# A minibinder on the nascent polypeptide-associated complex protein

The surface covered by the starting binder is a stretch of β-sheet on the nascent polypeptide-associated complex protein, where exposed backbone groups lie beside hydrophobic side chains. The binder, 78 residues long, has three strands and two helices. All structures and binding effects here come from computation, not measurement, and may be mistaken.

Target sequence: MFPANPNQLKKMMKQMGINMEEIAAEEVIIRTRSEELVFKNPTVTKIAAKGMETFQIVGSYEVIERKPPISEEDVKLIMEQAGVSEEVARKALEEANGDLAEALLKLQE

Starting binder: SPRTVPEQVVNVFKLPDGSWGITAQPAVPLDEIDDEEDDRNIERDFDIVRNGDDVAMPLAANELVYILLAREARDAAQ

In silico complex, binder last:
């Protein structure tokens, strides 16, 4: 078996319906409800195959804790439903990471 | 207080039902990968996605808010 050079491998992958695209990126940010993962100058490859898209990100990253935005509408709803002050409602919502149902459950204890 | 995670290979994928998955593993230098498995590198990436039992399972799909793609960096380079 002779070794395949990189161009032949890439052509074979395209024939199988696998497309790879390198994305020039200065920064990639992945935001979850509780965290941001910040990559500086990572290697990013988009891989598309069989109706699936995958982004492969290679690099080190920083993890930054997020505070979810607090909805004033949710604060008011908690005040009304739990019969608590704005400060109590806001704190409950902050402790529940913005989850209205969790905040209400904690206050009913 | 931010913390730094050593170099990882992070795969972010969108499933056909519209949900998101994420996996992460330490970067492995190419010379530590058996050459006999070069034909399997593509299948290995898909196996990680298909198995779905790696480090991504504690991250519920609804917790991955969004990925900011690098299109703005390419536009800035123009």
């Amino acid at each position: 078996m002779f070794p395949a050079n990189p161009n032949q491998l890439k052509k074979m992958m395209k024939q199988m319906g696998i497309n790879m695209e390198e994305i020039a990126a200065e920064e990639v940010i992945i935001r979850t409800r509780s965290e941001e993962l910040v990559f500086k100058n990572p290697t990013v490859t988009k891989i598309a195959a069989k109706g699936m898209e995958t982004f492969q990100i290679v690099g080190s990253y920083e993890v930054i804790e997020r505070k979810p935005p607090i909805s004033e509408e949710d604060v008011k709803l908690i005040m009304e439903q739990a019969g608590v002050s704005e400060e109590v409602a806001r704190k409950a919502l902050e402790e529940a990471n913005g989850d209205l149902a969790e905040a209400l459950l904690k206050l009913q204890e | 207080s931010p913390r730094t995670v050593p170099e990882q290979v992070v795969n972010v994928f969108k499933l056909p039902d519209g949900s998101w998955g994420i996996t992460a593993q330490p970067a492995v230098p190419l010379d530590e990968i058996d050459d006999e498995e070069d034909d399997r590198n593509i299948e290995r990436d898909f196996d990680i996605v298909r198995n779905g039992d790696d480090v991504a399972m504690p991250l519920a799909a609804n917790e991955l808010v969004y990925i900011l793609l690098a299109r703005e960096a390419r536009d800035a380079a123009q």

The binder's first two strands pair with the target's backbone between E53 and V63, while its second helix meets target I29 to R33 and F55. Every substitution is in the binder, and each mutant is compared with the reference, the best design up to that point.

## The second strand and second helix

What happens with Q to S at position 8, in the second strand, and R to L at position 71, in the second helix?

Prediction: Affinity is expected to increase, and this mutant becomes the reference. Binder S8 keeps the backbone hydrogen bond to target G59 but gives up the glutamine's packing on target Y61. Binder L71 rests on target F55, whereas the arginine had no stable partner. Leucine suits an aromatic neighbor, but either substitution could be responsible.

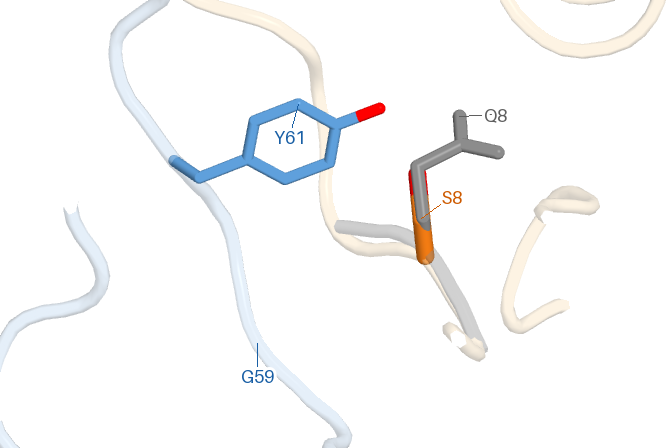
Q to S at position 8 beside target G59 and Y61, with the old side chain gray, the new one orange and target residues blue. The close-ups each come from a single predicted structure, whose polar contacts are dashed; the discussion ignores those that don't recur across predictions.

How does L to G at position 71 compare?

Prediction: The score is essentially level, so the reference stays. Glycine loses the contact with target F55, and the binder shifts, bringing its P2 against target I64 and its L69 against target I23. The leucine's contact appears dispensable, or the new ones compensate.

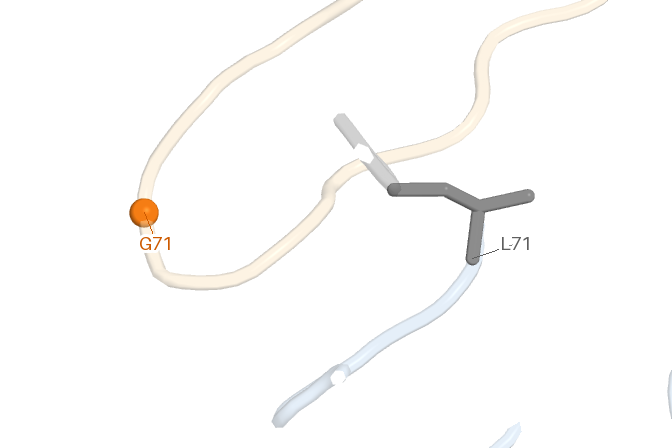
L to G at position 71, with the old binder laid onto the new pose and no target residue near enough to draw.

What about N to D at position 11, in the second strand, with Y to L at position 66, in the second helix?

Prediction: Computed affinity hardly moves, and neither is kept. Aspartate, similar in shape to asparagine, preserves the hydrogen bond to target Q56, though packing on target T54 is lost. Binder Y66 only grazed target I29 and R31, so the leucine's lack of contact probably costs little.

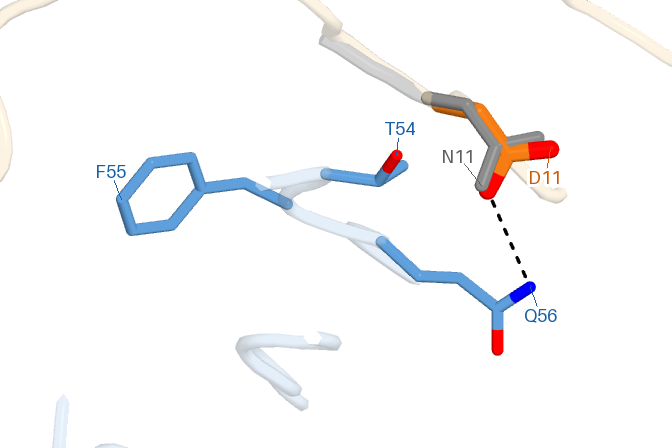
N to D at position 11, with target T54, F55 and Q56.

Does F to Y at position 13, in the second strand, with R to Q at position 74, in the second helix, matter?

Prediction: The mutant is roughly tied with the reference, which stands. Either aromatic ring lies against target T54, and neither residue at binder position 74 holds a target contact. Binder V10 and N11 add packing on target Y61 and Q56, respectively, without evident benefit.

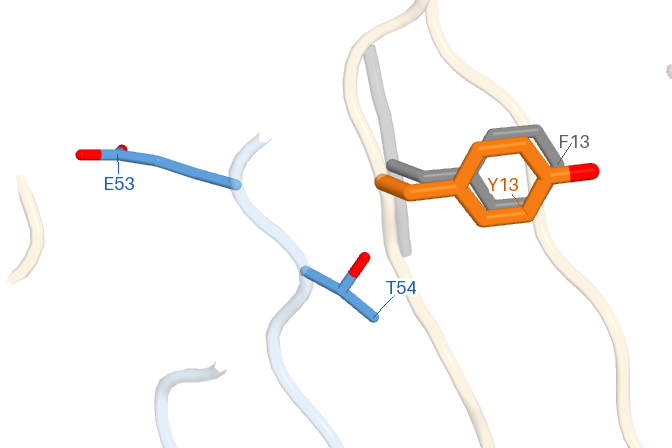
F to Y at position 13, with target E53 and T54.

## The helices and the strand pairing

What follows from D to L at position 39, in the first helix, and A to K at position 73, in the second?

Prediction: This mutant is far superior by the score and becomes the reference. Binder D39 had no lasting contact, but L39 packs on target M1 and P3. The pose shifts: binder I42 reaches target F2, and binder F46 reaches target F2 and L9, while binder N11 leaves target T54. Position 73 stays out of contact. Replacing a charge with leucine plausibly helps engage the target's hydrophobic N-terminus, though it is never tested alone.

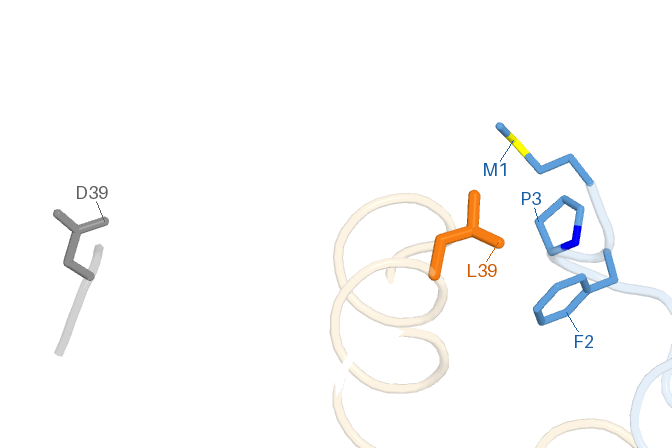
D to L at position 39 with target M1, F2 and P3, the old binder laid onto the new pose.

What does V to A at position 9, in the second strand, do?

Prediction: Modelled affinity decreases sharply, and the valine stays. It packed against target Q56 and V58, whereas the alanine mutant yields no reliable complex. Valine's branched side chain favors strand geometry, so losing two methyl groups may weaken both the packing and the strand.

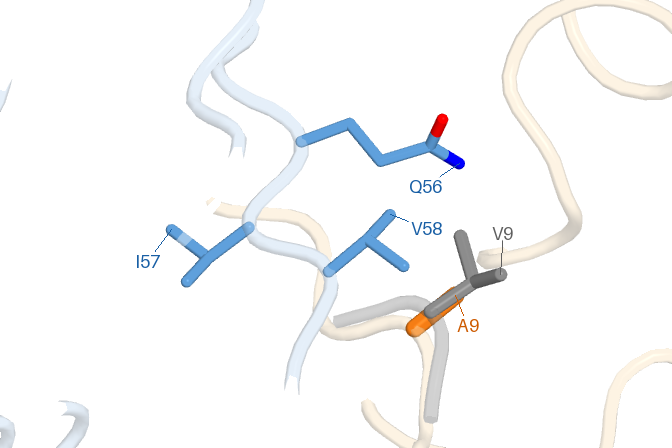
V to A at position 9, with target Q56, I57 and V58.

How do N to I at position 11 and E to F at position 72, in the second helix, fare together?

Prediction: The pair is far inferior by the score and is discarded. No trustworthy pose emerges. In the reference, binder N11 hydrogen-bonds to target Q56 and binder E72 lies against target P6. Isoleucine cannot form that side-chain bond, and phenylalanine may crowd its site, but their effects cannot be separated.

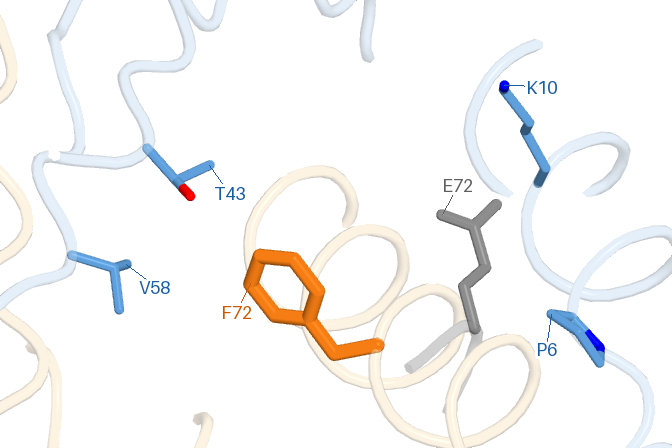
E to F at position 72 with target P6, K10, T43 and V58, the mutant laid onto the reference pose.

And E to K at position 37, in the first helix, with L to M at position 69, in the second?

Prediction: Expected affinity is about unchanged, so neither carries forward. The charge reversal falls at a position without steady target contact. Binder L69 brushed target M20, T45 and Q56, while the flexible methionine settles on T45, apparently an even trade.

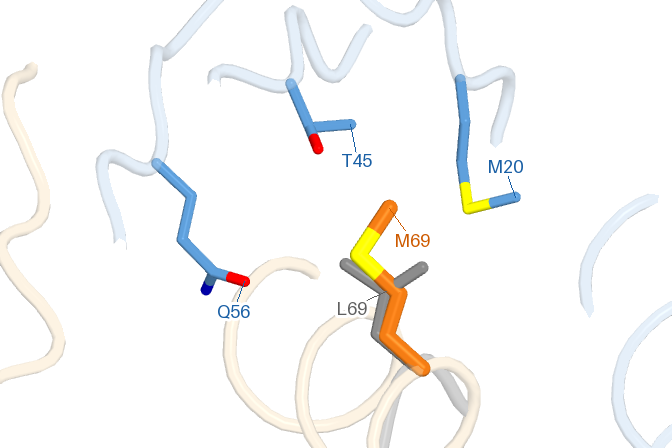
L to M at position 69, with target M20, T45 and Q56.

## The paired strands and their flanks

What comes of V to F at position 5, in the first strand, and E to R at position 7, in the following loop?

Prediction: A large decrease in predicted affinity leaves the reference in place. Binder F5 keeps the backbone bond and packing with target Y61 and adds target V63. Binder R7 still lies on target V58 and G59 and gains a hydrogen bond to target S60 involving backbone. However, the pose shifts, separating binder I42 and F46 from target F2, and F46 from target L9. That loss probably outweighs the local gains.

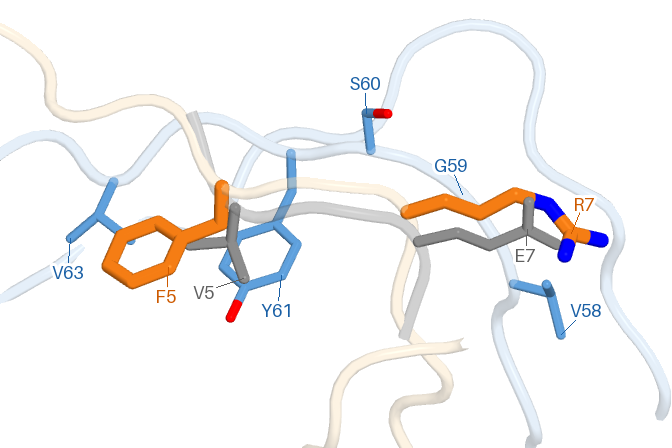
V to F at position 5 and E to R at position 7, with target V58, G59, S60, Y61 and V63.

Where does F to I at position 13, with L to R at position 64 in the second helix, lead?

Prediction: By the score this mutant is much inferior, and it is dropped. Binder I13 still touches target T54. Binder L64 packed on target M13, but R64 instead pairs its backbone with target R31. The binder moves and, despite new contacts elsewhere, its I42 and F46 lose the same N-terminal packing. A charge may suit the methionine's surroundings poorly, although the isoleucine could contribute.

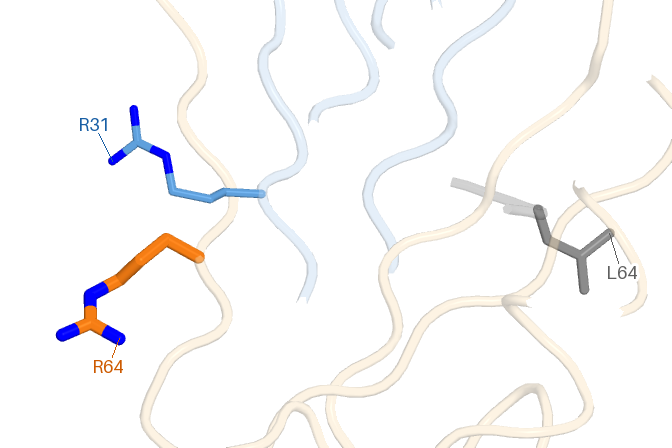
L to R at position 64 with target R31, the old binder laid onto the new pose.

What results from V to M at position 10, in the second strand, and R to D at position 50, in the first helix?

Prediction: Computed affinity decreases steeply, and both are rejected. The mutant cannot be placed with confidence. Binder V10 packed on target F39 and paired with the backbone of target I57; binder R50 lay on target M16 and made a hydrogen bond involving backbone with target K50. Methionine may be too long for the first site, or aspartate too short and polar for the second.

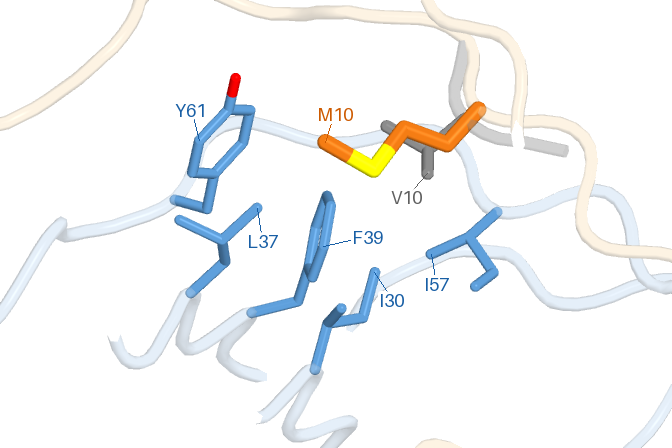
V to M at position 10, with target I30, L37, F39, I57 and Y61.

How does the binder respond to P to L at position 2, near its N-terminus, and V to I at position 9?

Prediction: It is far inferior by the score, so the reference remains. Binder L2 packs on target E62 and I64, where proline only skimmed V63 and I64. Binder I9 retains target Q56 and V58. Yet the pose shifts, and binder I42 and F46 again lose their hold on target F2 and L9. Position 9 may need valine's exact size, but the leucine clouds that inference.

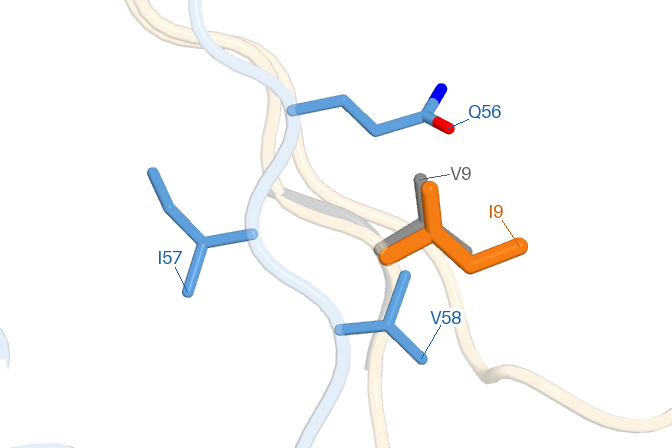
V to I at position 9, with target Q56, I57 and V58.

What is the effect of V to Y at position 10 with N to M at position 11?

Prediction: Modelled affinity decreases greatly, and neither is retained. No dependable pose is found. Tyrosine is much bulkier than the valine that fitted against target F39, and methionine lacks the amide that bonded to target Q56. Both ideas fit the earlier mutants at these positions, though none isolates a cause.

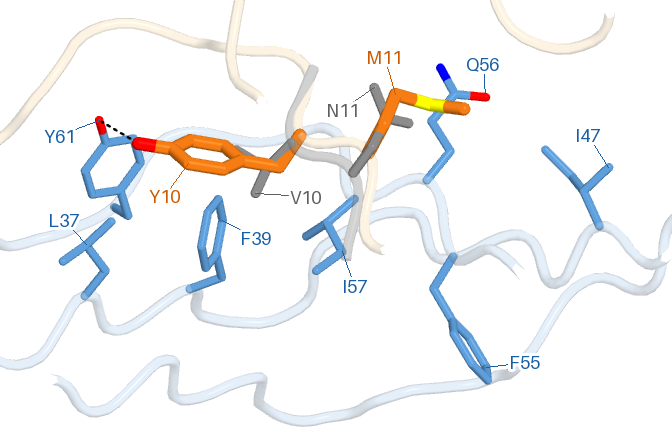
V to Y at position 10 and N to M at position 11, with target L37, F39, I47, F55, Q56, I57 and Y61.

## The helical face and the strand-linking loop

What does P to Q at position 58, in the second helix, change?

Prediction: Predicted affinity increases, making this the reference. Proline touched target M52; glutamine touches both M52 and T54. Binder N62 gains a hydrogen bond to the backbone of target F55, while binder F13 leaves target T54. Glutamine's longer reach, and the backbone NH that proline lacks, may help seat the helix.

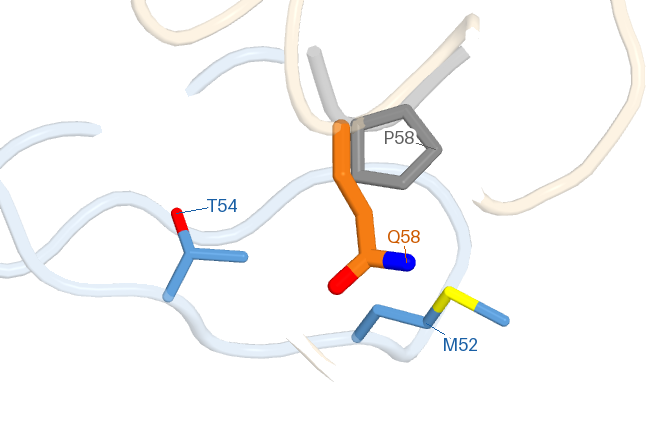
P to Q at position 58, with target M52 and T54.

What of P to I at position 6, in the loop, with D to E at position 75, in the second helix?

Prediction: The mutant is markedly inferior by the score and is set aside. Either residue at binder position 6 only grazes target G59 and S60. Binder E75 loses the aspartate's contact with target P6. Binder L39, V49 and M57 lose contacts with target P3, K50 and M52, respectively, while binder F13 regains target T54. The local changes do not readily explain so large a drop.

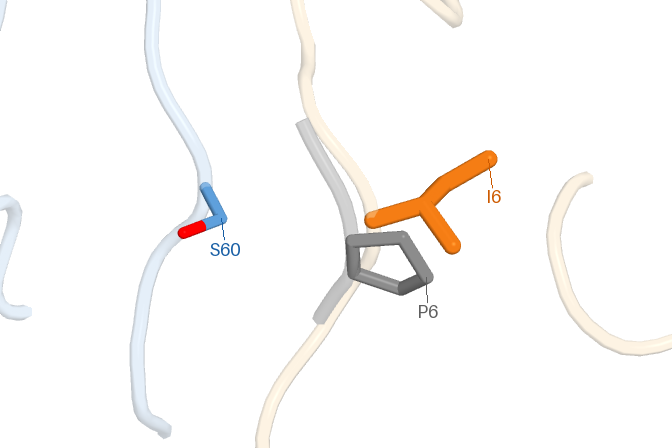
P to I at position 6, with target S60.

How do F to L at position 46 and V to A at position 49, both in the first helix, perform?

Prediction: Expected affinity decreases, and the reference holds. Binder F46 spanned target F2, L9, M12, M13 and M16, but leucine reaches only M16. Binder V49 packed on target M16 and I18, which alanine scarcely meets. Hydrogen bonds from binder V49 and R50 to target K50, and from binder N62 to target F55, also disappear. The smaller side chains probably underfill this hydrophobic patch.

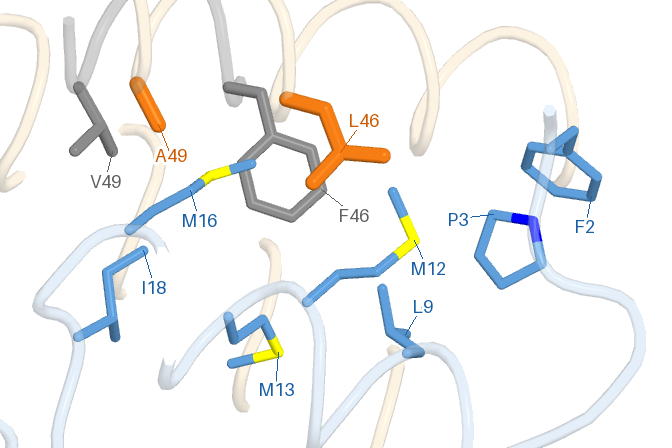
F to L at position 46 and V to A at position 49, with target F2, P3, L9, M12, M13, M16 and I18.

## The whole interface

The best design carries S8, L39, Q58, L71 and K73. It is far superior to the start by the score, and its interface is predicted with confidence.

Final binder: SPRTVPESVVNVFKLPDGSWGITAQPAVPLDEIDDEEDLRNIERDFDIVRNGDDVAMQLAANELVYILLALEKRDAAQ

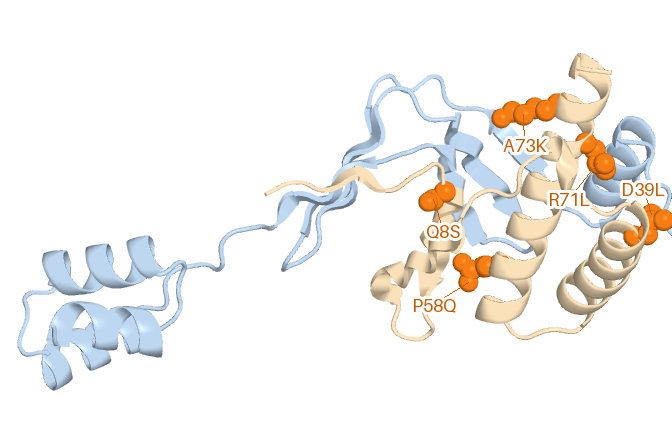
The final complex, with the target pale blue, the binder pale orange and side chains that differ from the start as orange spheres.

The predictions favor a binder that grips two surfaces at once. Along the target's sheet, binder R3, V5, S8, V10 and V12 pair with the backbone. Valine is favored at position 9, and compact V10 and a hydrogen-bonding residue at position 11 also appear suitable. Glutamine is preferred to proline at position 58, with binder N62 bonding to the target nearby.

Against the target's methionine-rich N-terminal region, the predictions favor hydrophobic side chains: binder L39, I42, a large aromatic F46, V49, L64, V65 and L68. They argue against shrinking V9 and, less certainly because the substitutions came in pairs, against enlarging V10, making position 11 hydrophobic, charging position 64 or trimming F46 and V49. Extra local contacts are best avoided when they come at the cost of packing on target F2 and L9.